# Substitutions in a minibinder against a DUF4258 domain-containing protein

The target is a DUF4258 domain-containing protein from Chloroflexota.

Target sequence: MPYRVSNHAREEAQRRGIPMELIQQVMASPGQIVAAHRGRNAYQSKVEIDGALYLVRIIVELGDPTSIITVYRTSKIEKYWSSDE

Starting binder sequence: MSISKLSKKELYKKILKVAKKKAKKTSDPIELALLIGEDLIEEYGKNSKAKKIILEAASEILEEADKSDDDVETNLKIAIKFVEKVVDKFFDQ

The predicted pose of the binder on its target:
Amino acid sequence: MPYRVSNHAREEAQRRGIPMELIQQVMASPGQIVAAHRGRNAYQSKVEIDGALYLVRIIVELGDPTSIITVYRTSKIEKYWSSDE
Amino acid sequence: MSISKLSKKELYKKILKVAKKKAKKTSDPIELALLIGEDLIEEYGKNSKAKKIILEAASEILEEADKSDDDVETNLKIAIKFVEKVVDKFFDQ
Repeated sequence: MPYRVSNHAREEAQRRGIPMELIQQVMASPGQIVAAHRGRNAYQSKVEIDGALYLVRIIVELGDPTSIITVYRTSKIEKYWSSDE
Repeated sequence: MSISKLSKKELYKKILKVAKKKAKKTSDPIELALLIGEDLIEEYGKNSKAKKIILEAASEILEEADKSDDDVETNLKIAIKFVEKVVDKFFDQ
């Protein structure tokens, strides 16, 4: 799916240790897509980094094209991971 | 108004108002940090120095929020600390 990355989202990804390759992988094959703040969606996947499990969350605004608003990782996986199933 | 013309006290008050408003919208300190950062970028992000400072502070606060409990007292502390980081970085240049 085509998407755009804003300039400040690129800078945030760099500061937060999330390489663009990882962003591309999560956007292409997200573990889950869930609702996020301000009517946005979070594309998220569990990723092992240096032996620890994190949730990488990519916050997007749907549009033509979809825009990546911000990216971050969190150790609080259960807080954001949908366990509906 | 130009952010470069504000005193330290004036900047603190303006940014604190933004942070307090967002604290009413969530009990999640990670989401709070994201919302504050986004609003500060919208208001002050045309100034390249301010944008860099806000993004640095937001990333530091997200790391702290990741280690923090989800409660009202923690959210207030996160909001205040975010504001302090931005103000301190802006005037420590």

Every structure and effect described here is a computed prediction, not a measurement.

## 1. Leu34Lys

Leu34, in the binder's second helix, rests against target His37 and Tyr72. Lysine here is strongly disfavored by the calculation, and the starting design remains the running best. No reliable pose emerges. A positive charge probably suits this aromatic patch poorly, especially with target arginines nearby.

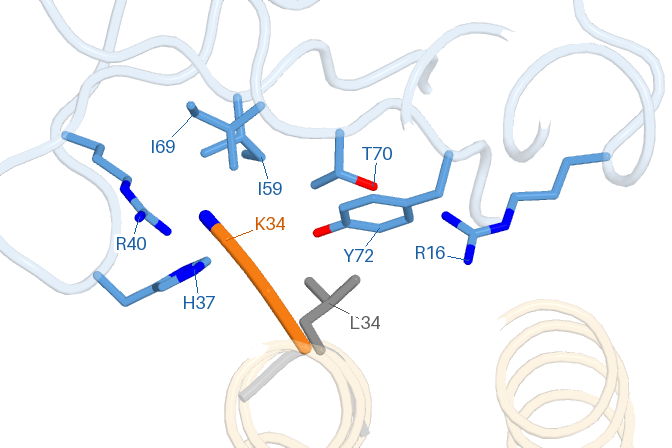
Leu34Lys laid onto the earlier pose near target His37, Arg40 and Tyr72, with the old side chain gray, the new one orange and target residues blue. In every panel, a dashed line is a polar contact in that particular model; the text follows the consensus of the predictions, so the two can differ.

## 2. Leu34Asn

The same leucine, touching target His37 and Tyr72, becomes a small, neutral amide. Predicted binding is essentially unchanged, and the substitution is not kept. Asn34 retains only the Tyr72 contact, while binder Lys51 settles against target His8, perhaps offsetting the loss.

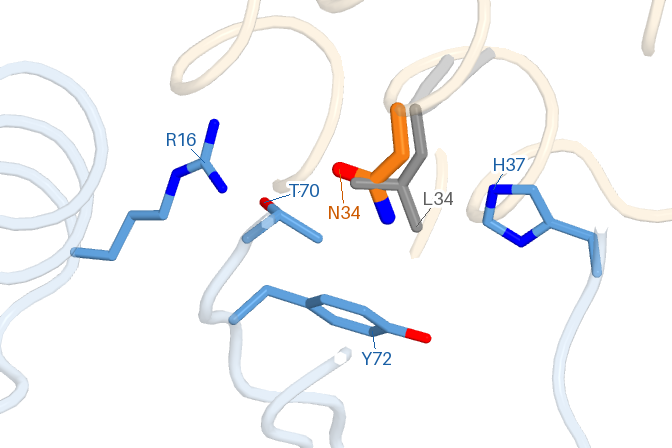
Leu34Asn with target His37, Thr70 and Tyr72.

## 3. Leu35Gln + Leu55Arg + Asp66Tyr

Binder Leu35 lies against target His37 and Arg38. In the third helix, Leu55 touches target His8, Glu11 and Glu12, and Asp66 hydrogen-bonds to target Thr74 and Ser75. Predicted binding is much weaker, and the mutant is discarded. It has no dependable pose. Losing two nonpolar contacts and a hydrogen-bonding carboxylate could explain this, but their shares cannot be separated.

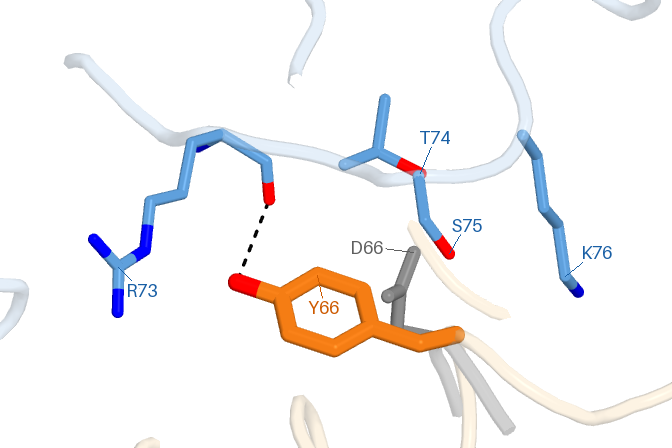
Asp66Tyr with target Thr74, Ser75 and Lys76.

## 4. Glu38Arg + Lys51Ala + Asp70Glu

Binder Glu38 forms salt bridges with target Arg38 and Arg40, Lys51 grazes target His8, and the loop residue Asp70 pairs with target Lys76 and Lys79. The calculation strongly disfavors the combination, which is dropped. The complex cannot be placed with confidence. Reversing a charge that faces two arginines is the likeliest cause, although it is not tested alone.

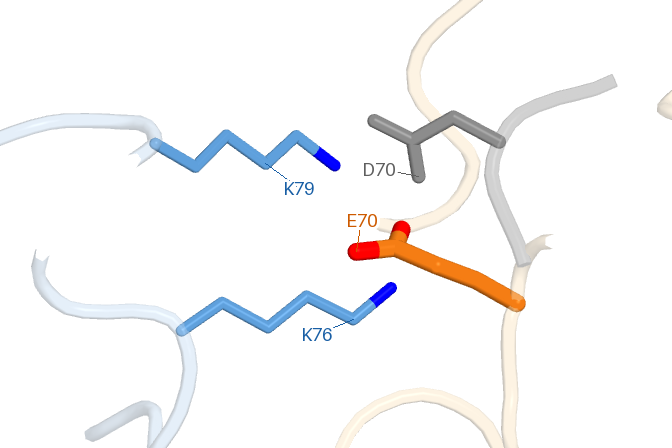
Asp70Glu laid onto the earlier pose beside target Lys76 and Lys79.

## 5. Glu38Tyr + Ser59Asp + Ser68Tyr

Binder Glu38, the partner of target Arg38 and Arg40, changes alongside Ser59, which hydrogen-bonds to target Arg16, and Ser68, whose backbone bonds to target Lys76. Predicted binding is weaker, so the running best stands. Tyr38 lies against target His37, Ile69 and Thr70, Asp59 pairs with target Arg15 and Arg16, and Tyr68 keeps the backbone bond. These gains may not repay the lost Glu38 salt bridges and the lost contact between binder Leu62 and target Arg16.

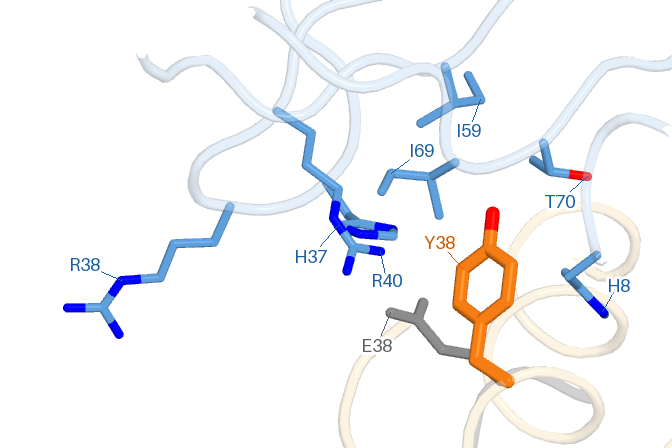
Glu38Tyr with target His37, Arg38, Arg40, Ile69 and Thr70.

## 6. Glu31Tyr

Glu31, in the binder's second helix, leans on target His37. Tyrosine is disfavored by the calculation and is not retained. It still touches His37, but binder Leu34 loses that histidine and Leu35 loses target Arg38. The bulky ring appears to displace its neighbors' contacts.

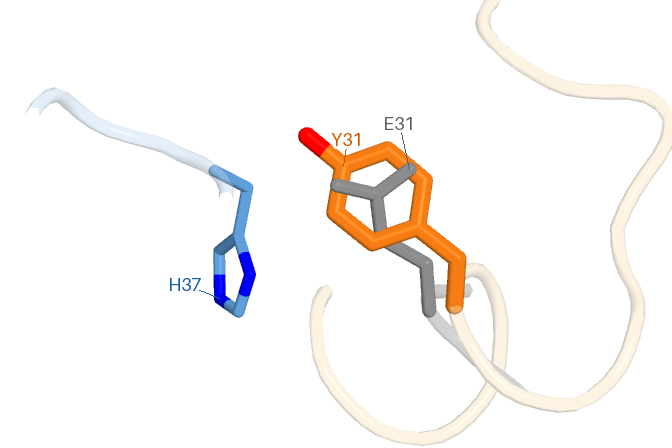
Glu31Tyr with target His37.

## 7. Lys51Asn + Ser59Ala + Leu62Arg

Along the binder's third helix, Lys51 brushes target His8, Ser59 hydrogen-bonds to target Arg16, and Leu62 rests on that same arginine. This mutant has far weaker predicted binding and is set aside. No trustworthy pose is found. Plausibly, Arg16 loses a hydrogen-bond partner while gaining a like-charged neighbor, though no substitution can be blamed individually.

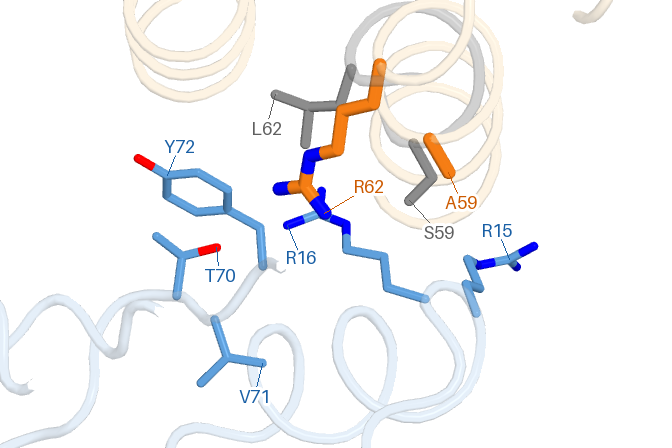
Leu62Arg and Ser59Ala laid onto the earlier pose near target Arg15, Arg16 and Tyr72.

## 8. Leu35Phe + Leu55Thr + Ser59Gln

Binder Leu35 contacts target His37 and Arg38, Leu55 contacts target His8, Glu11 and Glu12, and Ser59 bonds to target Arg16. The calculation disfavors the mutant, leaving the running best unchanged. Gln59 preserves the hydrogen bond, but Thr55 trades the two glutamates for target Arg15. Phe35 touches only His37, which binder Leu34 no longer reaches, so crowding there may contribute.

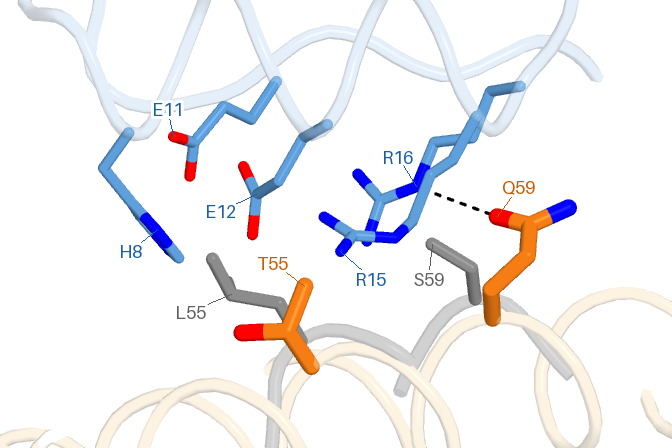
Leu55Thr and Ser59Gln with target His8, Glu11, Glu12, Arg15 and Arg16.

## 9. Ile30Glu + Lys51Gln + Leu55Val

Ile30, early in the binder's second helix, sits against target Tyr72 and Tyr80. Binder Lys51 only skims target His8, while Leu55 covers target His8, Glu11 and Glu12. Predicted binding is much stronger, and this mutant becomes the running best.

Glu30 keeps the Tyr72 contact, hydrogen-bonds to target Thr74 and Tyr80, and forms a salt bridge with target Lys79. Gln51 rests on His8 and hydrogen-bonds to Glu11, while Val55 still touches both glutamates. A carboxylate seems well matched to a site offering hydroxyls and a lysine, but the gain belongs to the three substitutions together.

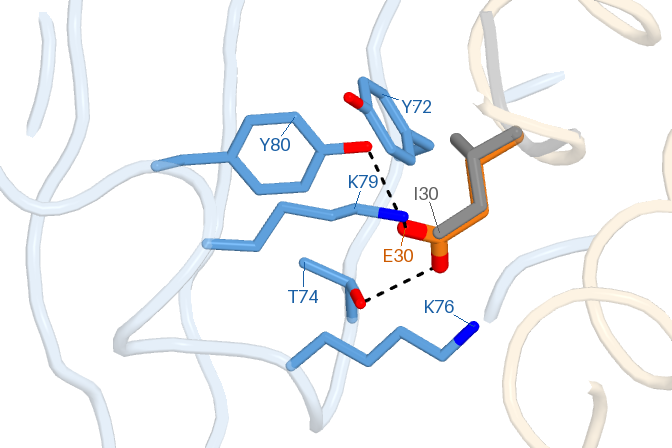
Ile30Glu with target Tyr72, Thr74, Lys79 and Tyr80.

## 10. Val55Leu

Binder Val55, lying against target Glu11 and Glu12, reverts to leucine. The reversion is disfavored by the calculation, so valine stays. Leucine touches the same glutamates, but the hydrogen bond from binder Gln51 to Glu11 disappears, as does the salt bridge from binder Glu56 to target Arg15. Valine thus contributes in this background, probably by leaving its polar neighbors room.

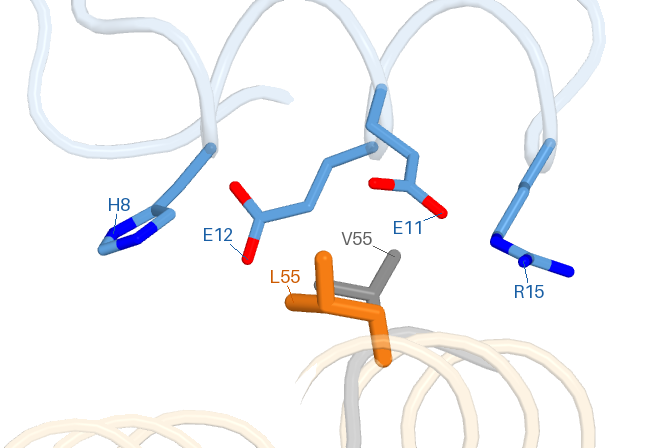
Val55Leu with target His8, Glu11, Glu12 and Arg15.

## 11. Leu34Asn

Asparagine again replaces binder Leu34, which still touches target His37 and Tyr72 in the running best. Predicted binding is now far weaker, and leucine is retained. With no credible pose, contacts cannot explain the contrast with mutant 2. One possibility is that, with nearby Ile30 already made polar, this helix depends more on a nonpolar residue at position 34.

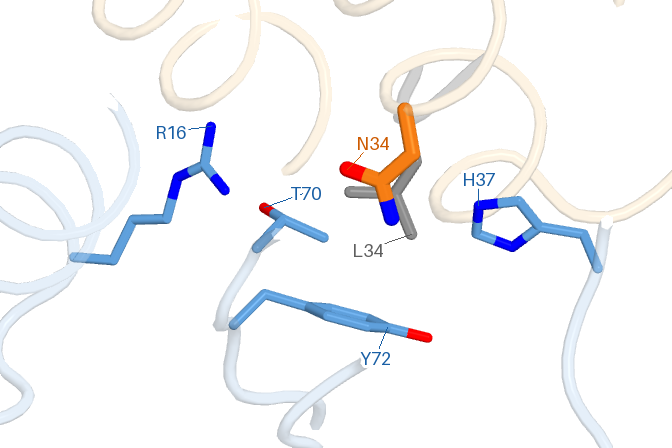
Leu34Asn laid onto the earlier pose near target His37, Thr70 and Tyr72.

## 12. Ile41Tyr

Ile41, in the binder's second helix, touches target His8. The calculation is indifferent to tyrosine here, and isoleucine stays. Tyr41 keeps the histidine contact while binder Gln51 loses it, suggesting that the larger ring redistributes packing without adding much.

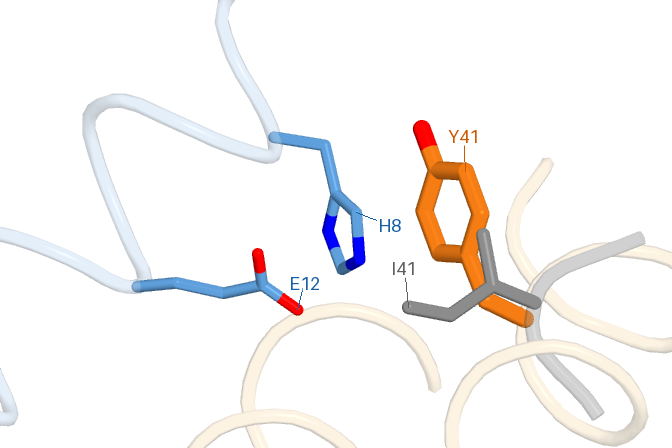
Ile41Tyr with target His8 and Glu12.

## 13. Asp66Glu

Binder Asp66 lies against target Thr74 and Ser75, hydrogen-bonding to the serine's side chain and backbone. Lengthening it leaves predicted binding about the same, and the change is not adopted. Glu66 reproduces these contacts, so the site appears to accept either carboxylate.

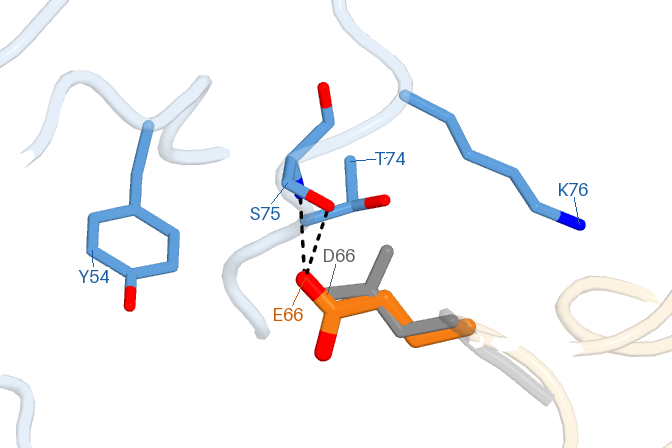
Asp66Glu with target Thr74, Ser75 and Lys76.

## 14. Leu34Val

Binder Leu34, against target His37 and Tyr72, becomes a shorter nonpolar residue. The mutant is neither favored nor disfavored, and the running best holds. Val34 touches target Thr70 and Tyr72, while binder Glu38 exchanges its salt bridge to target Arg38 for a hydrogen bond to His37. Together with mutant 11, this suggests that nonpolar character matters more than exact shape in this background.

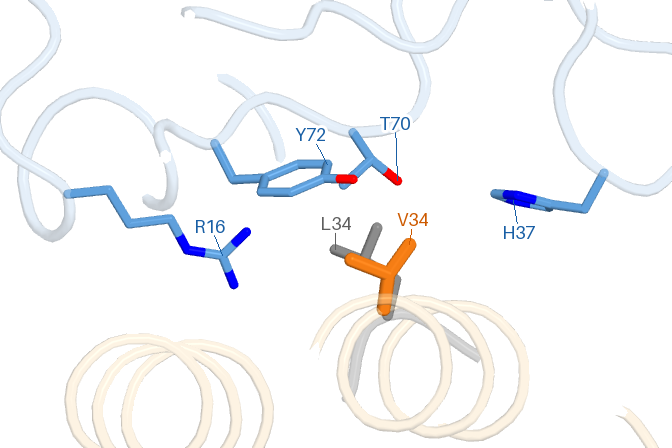
Leu34Val with target His37, Thr70 and Tyr72.

## 15. Leu35Tyr

Tyrosine replaces binder Leu35, which rests on target His37 and Arg38. Predicted binding weakens, and the substitution is dropped. Tyr35 keeps both contacts and binder Glu31 gains a hydrogen bond to His37, yet Leu34 loses that histidine. As in mutants 6 and 8, an added ring may crowd this patch, although mutants 2 and 14 show that losing the Leu34 contact need not be costly in itself.

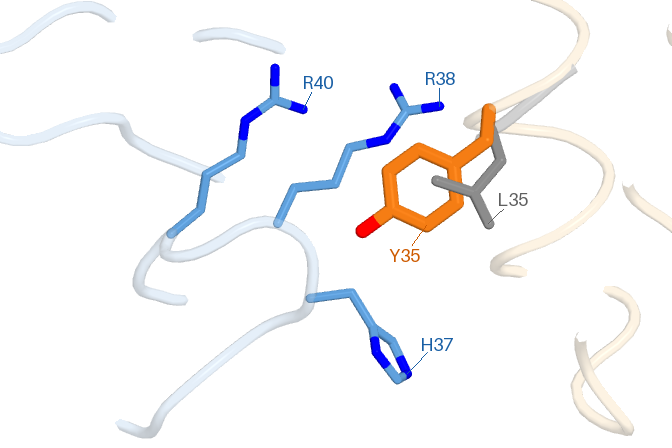
Leu35Tyr with target His37, Arg38 and Arg40.

## 16. Glu56Asp

Glu56, in the binder's third helix, lies along target Arg15 and forms a salt bridge with it. Aspartate makes no appreciable difference to the calculation and is not carried forward. The shorter side chain gives up the packing but keeps the salt bridge, which apparently suffices.

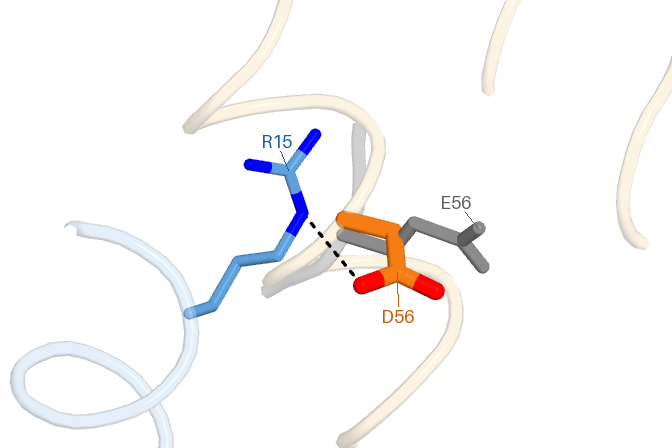
Glu56Asp with target Arg15.

## 17. Lys22Val

Lys22, in the binder's first helix, holds a positive charge close to target Arg38. Valine is favored by the calculation, giving a new running best. It makes no lasting target contact, so relief of repulsion is the likely benefit. A rearrangement may also contribute, as target Arg15 leaves binder Glu56, pairs with binder Glu63 and touches binder Ser59.

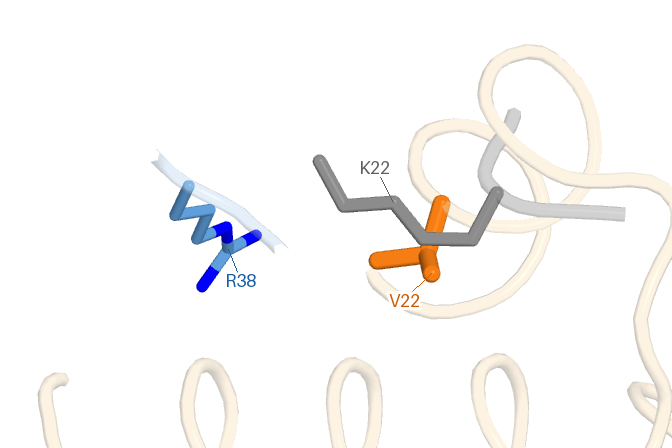
Lys22Val with target Arg38.

## 18. Gly37Ser + Ile41Tyr + Asp66Glu

Binder Gly37 has no persistent target contact, Ile41 touches target His8, and Asp66 hydrogen-bonds to target Thr74 and Ser75. Predicted binding is about level with the running best, which is retained. Ser37 just reaches target Glu12, Tyr41 stays on His8, and Glu66 keeps the bonds to Ser75. The latter two substitutions were also neutral singly, and the serine seems to add little.

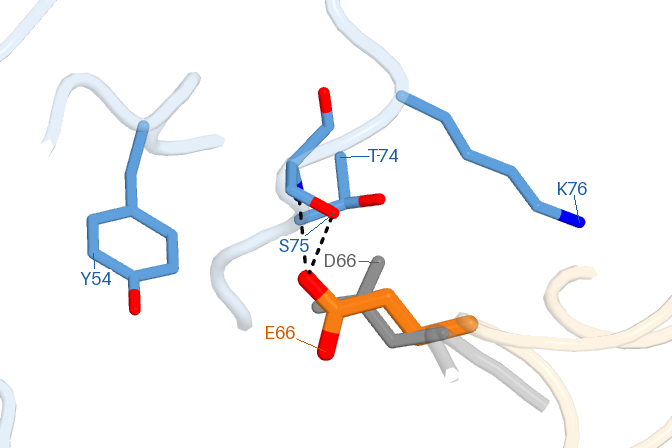
Asp66Glu with target Thr74, Ser75 and Lys76.

## What the predictions favor

The best design overall is mutant 17, carrying Lys22Val + Ile30Glu + Lys51Gln + Leu55Val. Its modelled interface is confident, and its predicted binding is much stronger than that of the starting design.

Final binder sequence: MSISKLSKKELYKKILKVAKKVAKKTSDPEELALLIGEDLIEEYGKNSKAQKIIVEAASEILEEADKSDDDVETNLKIAIKFVEKVVDKFFDQ

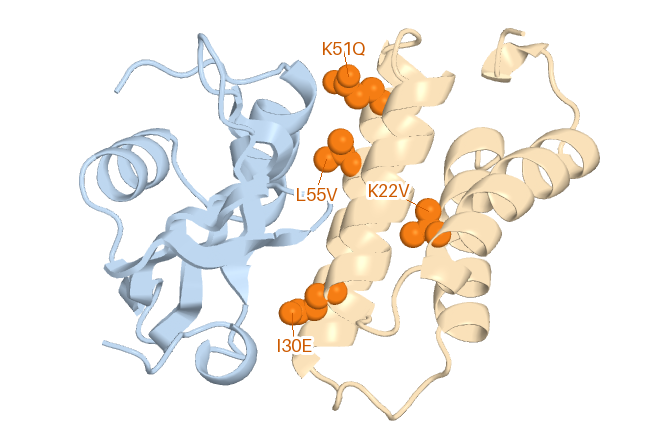
The final complex, with the target pale blue, the binder pale orange and side chains that differ from the start as orange spheres.

The predictions favor a binder that meets this target's basic residues with carboxylates. Binder Glu38 and Asp39 face the target's Arg38 and Arg40 patch, Glu60 and Glu63 pair with target Arg15, and Asp28, Glu30 and Asp70 gather around target Lys79. Glu30 also bonds to target Thr74 and Tyr80, and either acid at binder position 66 serves target Ser75. Binder Ser59 and Leu62 meet target Arg16, while the backbone at positions 65 and 68 holds target Lys76.

Near target His37 and Tyr72, the calculation prefers modest aliphatic side chains: leucine or valine at binder position 34 and leucine at 35. Against target His8, Glu11 and Glu12, it favors a compact valine at binder position 55, alongside a hydrogen-bonding glutamine at 51.

The features to avoid are aromatic bulk at binder positions 31 and 35, a polar residue at 34 once Glu30 and its companion substitutions are present, and positive charge near the target's arginines. The evidence on charge is direct at binder positions 22 and 34, and only suggestive at 38 and 62.